# Fitting a helical minibinder to an mRNA interferase

The site on this target, an mRNA interferase from Bacilli, posed a problem of mixed chemistry. Greasy side chains lay beside amides, hydroxyls, charges and exposed backbone, so a binder had to cover nonpolar surface without stranding polar groups away from water. All structures and binding effects described here were computed, and none was measured.

Target sequence: MAIKKDIKRGDIFFADLSPVVGSEQGGQRPVVIVQNNVGNQHSPTVIVAPITAKIAKPKLPTHVGLPAESVDTGIGKDSVILLEQIRTLDKRRLQDKIGTVPAELVVKIDQALFISLGLV

Starting binder, 93 residues: SKLSKEQYSTLGAKLNMLFNFTMKYIPEKELIKAYKKIGEEYKKTGDAGLAPILGFKEIIDFKKLYKKFKKAMSKKLKKKFKKQMEKILKAVS

Folding the sequences together gives this model.
Amino acid sequence: MAIKKDIKRGDIFFADLSPVVGSEQGGQRPVVIVQNNVGNQHSPTVIVAPITAKIAKPKLPTHVGLPAESVDTGIGKDSVILLEQIRTLDKRRLQDKIGTVPAELVVKIDQALFISLGLV
Amino acid sequence: SKLSKEQYSTLGAKLNMLFNFTMKYIPEKELIKAYKKIGEEYKKTGDAGLAPILGFKEIIDFKKLYKKFKKAMSKKLKKKFKKQMEKILKAVS
Repeated sequence: MAIKKDIKRGDIFFADLSPVVGSEQGGQRPVVIVQNNVGNQHSPTVIVAPITAKIAKPKLPTHVGLPAESVDTGIGKDSVILLEQIRTLDKRRLQDKIGTVPAELVVKIDQALFISLGLV
Repeated sequence: SKLSKEQYSTLGAKLNMLFNFTMKYIPEKELIKAYKKIGEEYKKTGDAGLAPILGFKEIIDFKKLYKKFKKAMSKKLKKKFKKQMEKILKAVS
């Protein structure tokens, strides 16, 4: 299912991240959509945060843990959402939707975003 | 003023995310207009990181937005929100 027309906040997609430094094509990485749904519907761009399995637990106040047990995410490993590394991407860089974040983690994501933005 | 493309992308994402937290204070019709303007700037520049900066600077009345924060946020949070938005807008000017 390669449908990127239905994009909602909290969705997890694979995305083609064109890094500014050192990374190439095939840099397919899971990301969580953190943009509001009006923007998701009407803008050609989305705000995302990358997800990494290189660390299993949060290391910073801007991190949110994503347990392997969270089957709705589509990620079968302990992983971490990196809210200090948010990016605005062209929607066309989104590939397959693989899951969603659990509703209880949305509050933690918002808290980590507040820290990342210097609001707390 | 000689910011790299990555630096603009990061600042644009931060500004966009600050705006995202204000959506409940903005009528949906105005929010749609703002995102359409971002789309126009994106068509002109081809730069997803720059487009939110240009679109938000033109459309959003930040004084009016800050007034609405008065009853919804602590005084400390409102000051931080204003400071961060102004810092980003100054950096990209």

Each design added substitutions to the running best, initially this starting binder. Substitutions always refer to the binder, and the target's residues are marked as such.

## 1. A13W and M23H

After A13W and M23H, the binder showed a large loss in predicted affinity. A13, on helix 1, had nestled against target I86 and R87, whereas tryptophan met target R87 and T88. H23 preserved methionine's contact with target N36, but binder Y42 lost its hydrogen bond to target D90. The bulky indole may have displaced the binder, although neither substitution was tested alone.

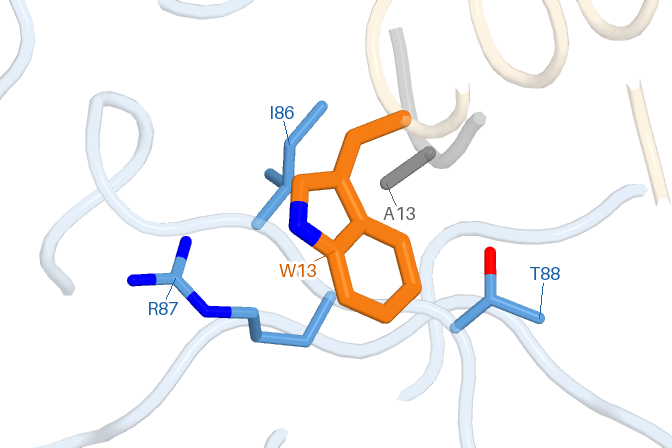
A13W beside target I86, R87 and T88, with the old side chain gray, the new one orange and target residues blue. In every panel, a dashed line is a polar contact in that particular model; the text follows the consensus of the predictions, so the two can differ.

## 2. K80V

The computed verdict on K80V was a large loss of binding. Both side chains touched target L119 from helix 5, so local contacts did not explain it. Valine's branched side chain suits helices poorly, which may have mattered. Farther away, binder M17 lost target I86, while binder A13 gained a backbone hydrogen bond to target T88.

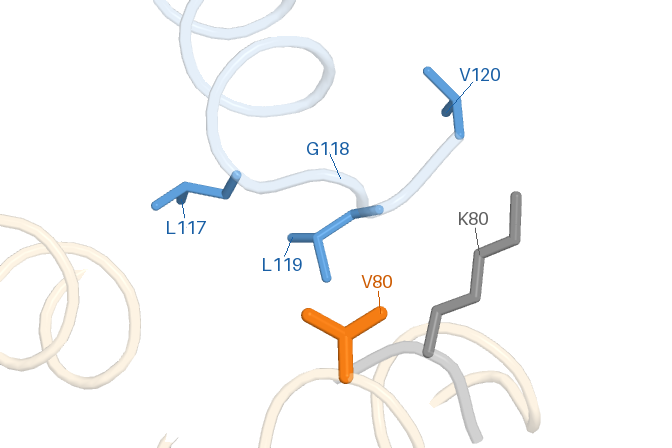
K80V near target L117, G118, L119 and V120.

## 3. Q84W

For Q84W, predicted binding deteriorated sharply relative to the running best. Glutamine on helix 5 had rested against target G118. Tryptophan instead met target L117, which binder L18 stopped touching, suggesting that the large ring disrupted existing packing. New hydrogen bonds from binder N16 and N20 evidently did not compensate.

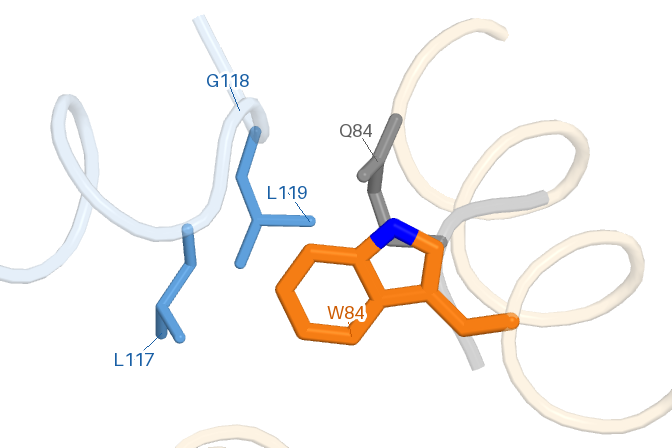
Q84W near target L117, G118 and L119.

## 4. Y42F and Q84L

Next to the running best, the variant with Y42F and Q84L was predicted to bind worse. Removing the tyrosine hydroxyl on helix 2 erased its hydrogen bond to target D90, though the ring stayed in contact. L84 only grazed target L117, and binder L18 and F81 both lost target L119. Either the polar or the nonpolar losses could have been responsible.

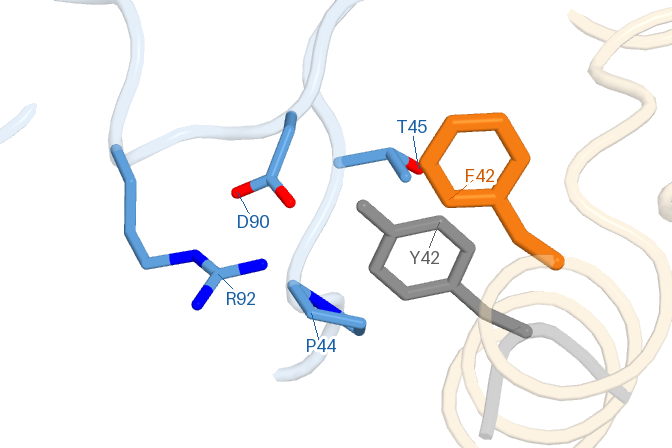
Y42F among target P44, T45, D90 and R92.

## 5. K14R and E28R

With K14R and E28R in place, modelled binding was stronger, and both were carried forward. On helix 1, R14 kept lysine's contact with target L117 and added hydrogen bonds to the backbone of target S116 and L117. Arginine's guanidinium suits the carbonyls exposed at a helix end, a plausible source of the gain. R28, on helix 2, only brushed target V38 and H42, where glutamate had leaned on that valine, but its charge reversal may also have contributed.

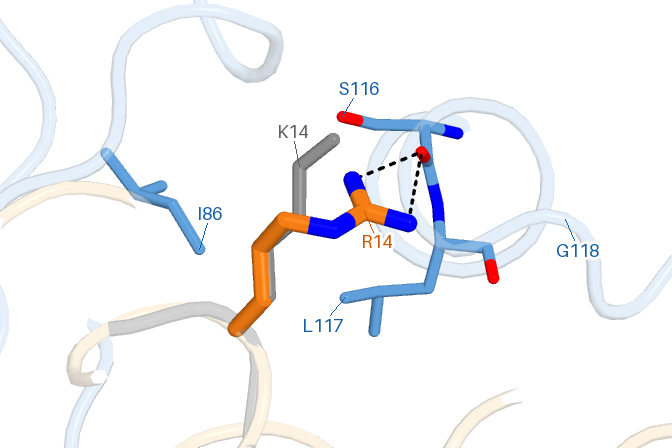
K14R near target I86, S116, L117 and G118.

## 6. M17I and Y42K

Taken together, M17I and Y42K amounted to a large predicted loss for binding. The variant could not be placed reliably on the target, leaving its contacts unknown. M17 had reached from helix 1 into a hydrophobic patch including target V34, I47 and L117, while Y42 had bonded to target D90. Disturbing both anchors may have been too much.

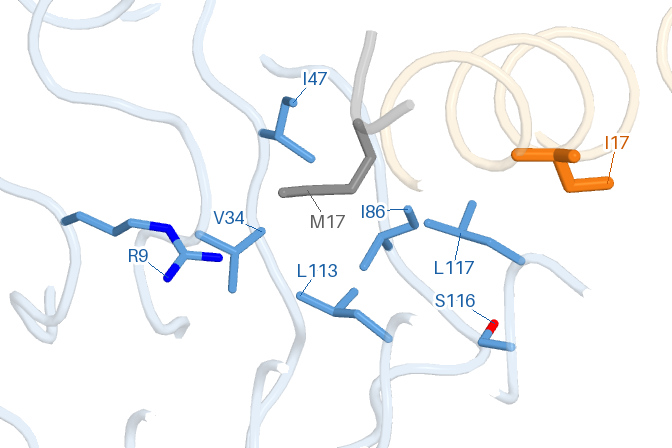
M17I, with the variant laid onto the earlier design's pose, near target V34, I47, I86, L113 and L117.

## 7. P52N

After P52N, the binder gained predicted affinity and became the running best. Proline on helix 3 had scarcely reached target T45 and T88, whereas asparagine hydrogen-bonded to target T45. The backbone of binder S9 also gained hydrogen bonds to target T88, and binder A13 reached target I47. A compact polar group, perhaps helped by removing proline's backbone constraint, seemed to seat the binder better.

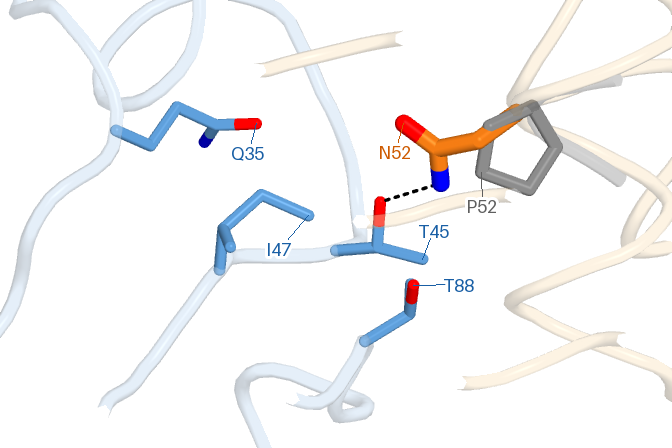
P52N among target Q35, T45, I47 and T88.

## 8. G49L and Q84I

The prediction for G49L with Q84I was a large loss of binding. Leucine on helix 3, like glycine before it, merely skimmed target T88, and binder S9 lost its hydrogen bonds to that residue. I84 traded glutamine's packing against target L117 and G118 for a faint touch on the leucine. Crowding at position 49 and looser packing at 84 were both possible causes.

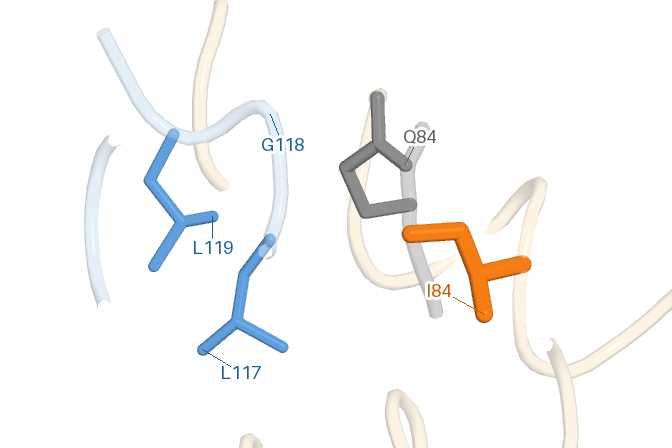
Q84I beside target L117, G118 and L119.

## 9. R14W and N16K

For R14W with N16K, computed binding fell far below the running best, and no dependable arrangement of the complex emerged. On helix 1, R14 had hydrogen-bonded to the backbone of target S116, and N16 to target Q35. An indole and a long, charged lysine may have been poor replacements for those polar groups, but their effects could not be separated.

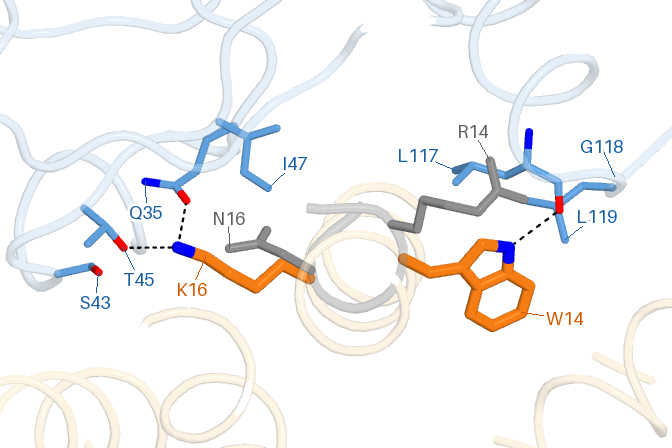
N16K and R14W with target Q35, S43, T45, I47, L117, G118 and L119.

## 10. T10Y and L77M

The variant with T10Y and L77M was expected to bind about as well as the running best, and was not kept. Like threonine, Y10 on helix 1 made only glancing contacts around target I86 and R87. M77 on helix 5 kept target L119 and added target F114. Extra contact at these apparently peripheral positions brought no clear benefit.

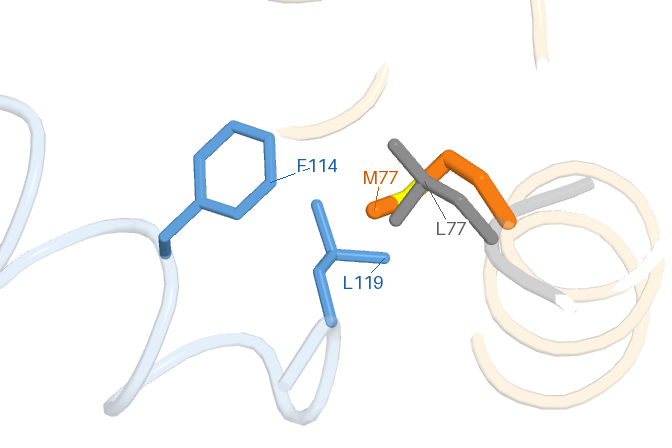
L77M beside target F114 and L119.

## 11. N52H

With N52H in place, predicted binding was weaker than for the running best. Histidine retained the hydrogen bond to target T45 and added packing against target I47 and T88, but binder N20 lost its bond to the backbone of target N36. The larger ring may have shifted the neighboring interface, so size seemed to matter alongside hydrogen bonding.

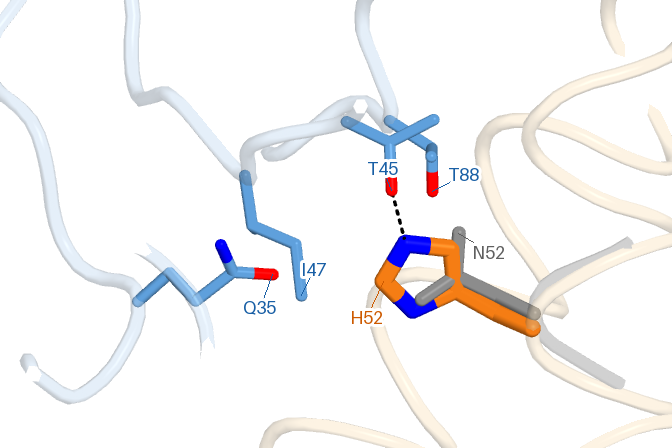
N52H among target Q35, T45, I47 and T88.

## 12. R14M and N20L

As modelled, R14M with N20L was a loss for binding. Methionine still lay against target L117 but could not hydrogen-bond to the backbone of target S116. On the same helix, L20 replaced asparagine's hydrogen bonds to target N36 with packing against target R9 and N36. Covering polar groups without offering them partners probably carried a cost.

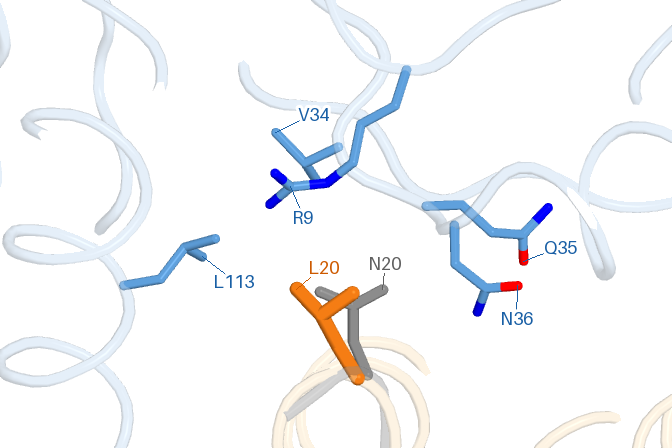
N20L near target R9, V34, Q35, N36 and L113.

## 13. F19I and F69I

After F19I and F69I, predicted affinity rose, and both joined the running best. Neither position, on helices 1 and 4 respectively, touched the target consistently before or after. Elsewhere, binder R14 gained a hydrogen bond to the backbone of target L117 and binder Y42 reached target T45, while binder N20 lost its bonds to target N36. Repacking within the binder was a possible cause, but the contacts did not settle it.

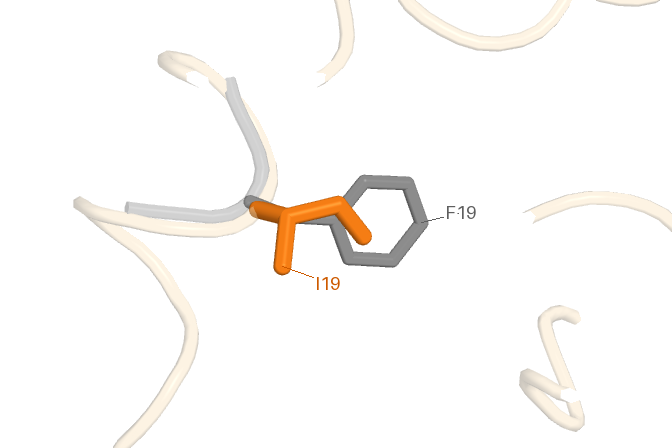
F19I, with no target residue close enough to be drawn.

## 14. I32Q

The computed call for I32Q was essentially no change in binding, so isoleucine stayed. Both side chains lay against target H42 from helix 2, suggesting that this contact did not require a strictly hydrophobic residue.

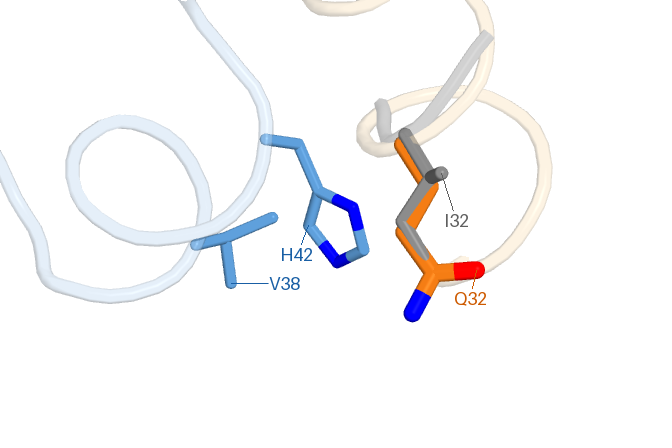
I32Q beside target V38 and H42.

## 15. G49T and F81D

For G49T with F81D, predicted binding deteriorated greatly. Position 49 still made only slight contact with target T88, and binder S9 lost its backbone-to-backbone bond there. F81 on helix 5 had covered target F114 and L119, whereas aspartate made no lasting contact, and binder K80 and Q84 lost packing too. A carboxylate likely suited this greasy patch poorly, though T49 may have shared the blame.

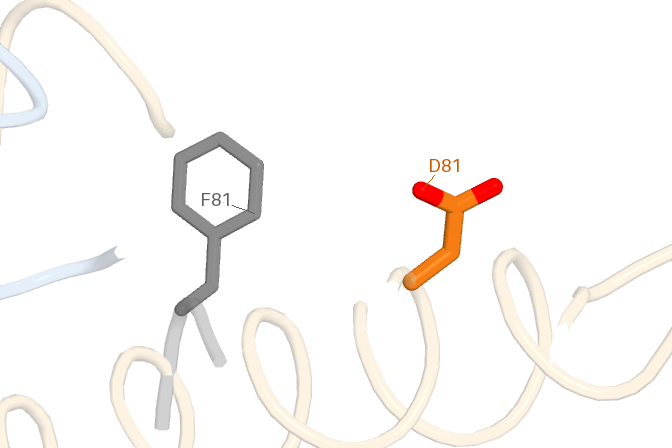
F81D, with the old binder laid onto the new pose and no target residue near enough to be drawn.

## 16. S9D and I32K

Next to the running best, the variant with S9D and I32K was predicted to bind about equally well, and was not adopted. On helix 1, D9 formed a salt bridge with target R87 and kept hydrogen bonding to target T88, though without serine's backbone-to-backbone bond. K32 still touched target H42. The salt bridge may only have offset the lost bond and the cost of drawing charges out of water.

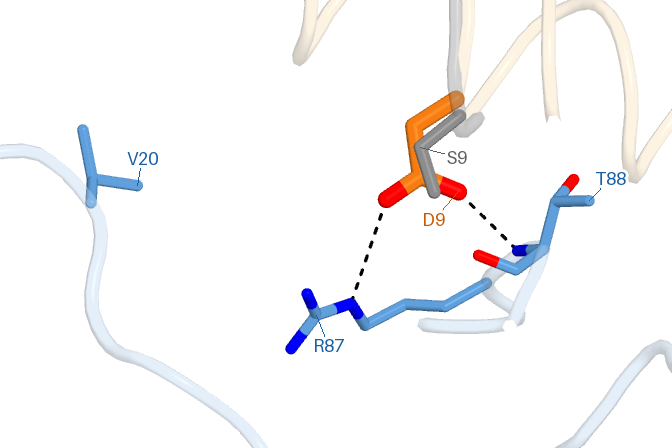
S9D near target V20, R87 and T88.

## 17. A13W and N16Y

With A13W and N16Y in place, modelled binding was far weaker than for the running best. Y16 preserved asparagine's contacts with target Q35 and I47. W13 touched target I86 and L117 but gave up alanine's contacts with target I47, R87 and T88, and binder S9 lost its hydrogen bonds to target T88. As in design 1, crowding by tryptophan was plausible but not isolated.

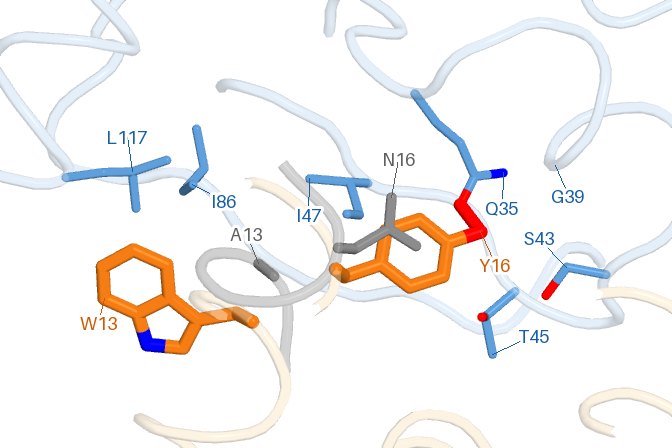
A13W and N16Y with target Q35, G39, S43, T45, I47, I86 and L117.

## What the predictions favored

The best design overall was design 13, carrying K14R, F19I, E28R, P52N and F69I. It was predicted to bind far better than the start, through a confidently modelled interface.

Final sequence: SKLSKEQYSTLGARLNMLINFTMKYIPRKELIKAYKKIGEEYKKTGDAGLANILGFKEIIDFKKLYKKIKKAMSKKLKKKFKKQMEKILKAVS

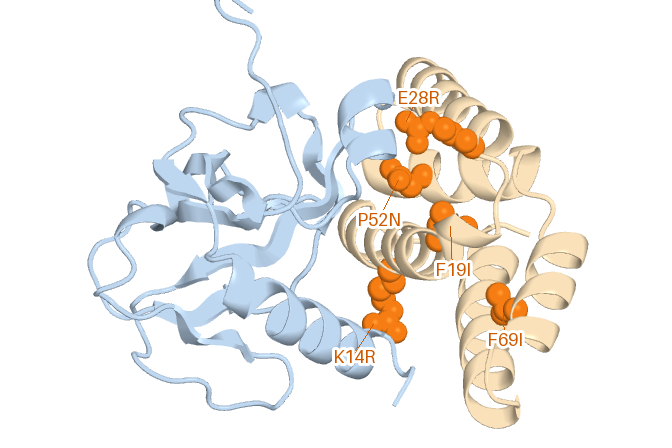
The whole final complex, with the target pale blue, the binder pale orange and side chains that differ from the start as orange spheres.

The predictions favored a hydrophobic center, with binder M17, L18, F21 and F81 covering target V34, I47, L113, F114, L117 and L119. Around it they favored well-fitted polar groups: binder S9 at target T88, arginine at 14 for the backbone of target S116 and L117, and compact asparagines at 16 and 52 for target Q35 and T45. Binder tyrosines 35 and 42 combined ring packing with hydrogen bonds to target N36 and D90.

They also favored keeping binder positions 13 and 49 small, although that evidence came only from paired substitutions, and retaining binder K80 and Q84. Position 32 accepted nonpolar, polar and positively charged side chains, while the isoleucines at 19 and 69 helped as a pair without steady target contact. The changes to avoid, by these predictions, were added bulk at 13, 49 or 52, valine at 80, a charge at 81, and greasy replacements for the polar residues at 14, 20 and 84.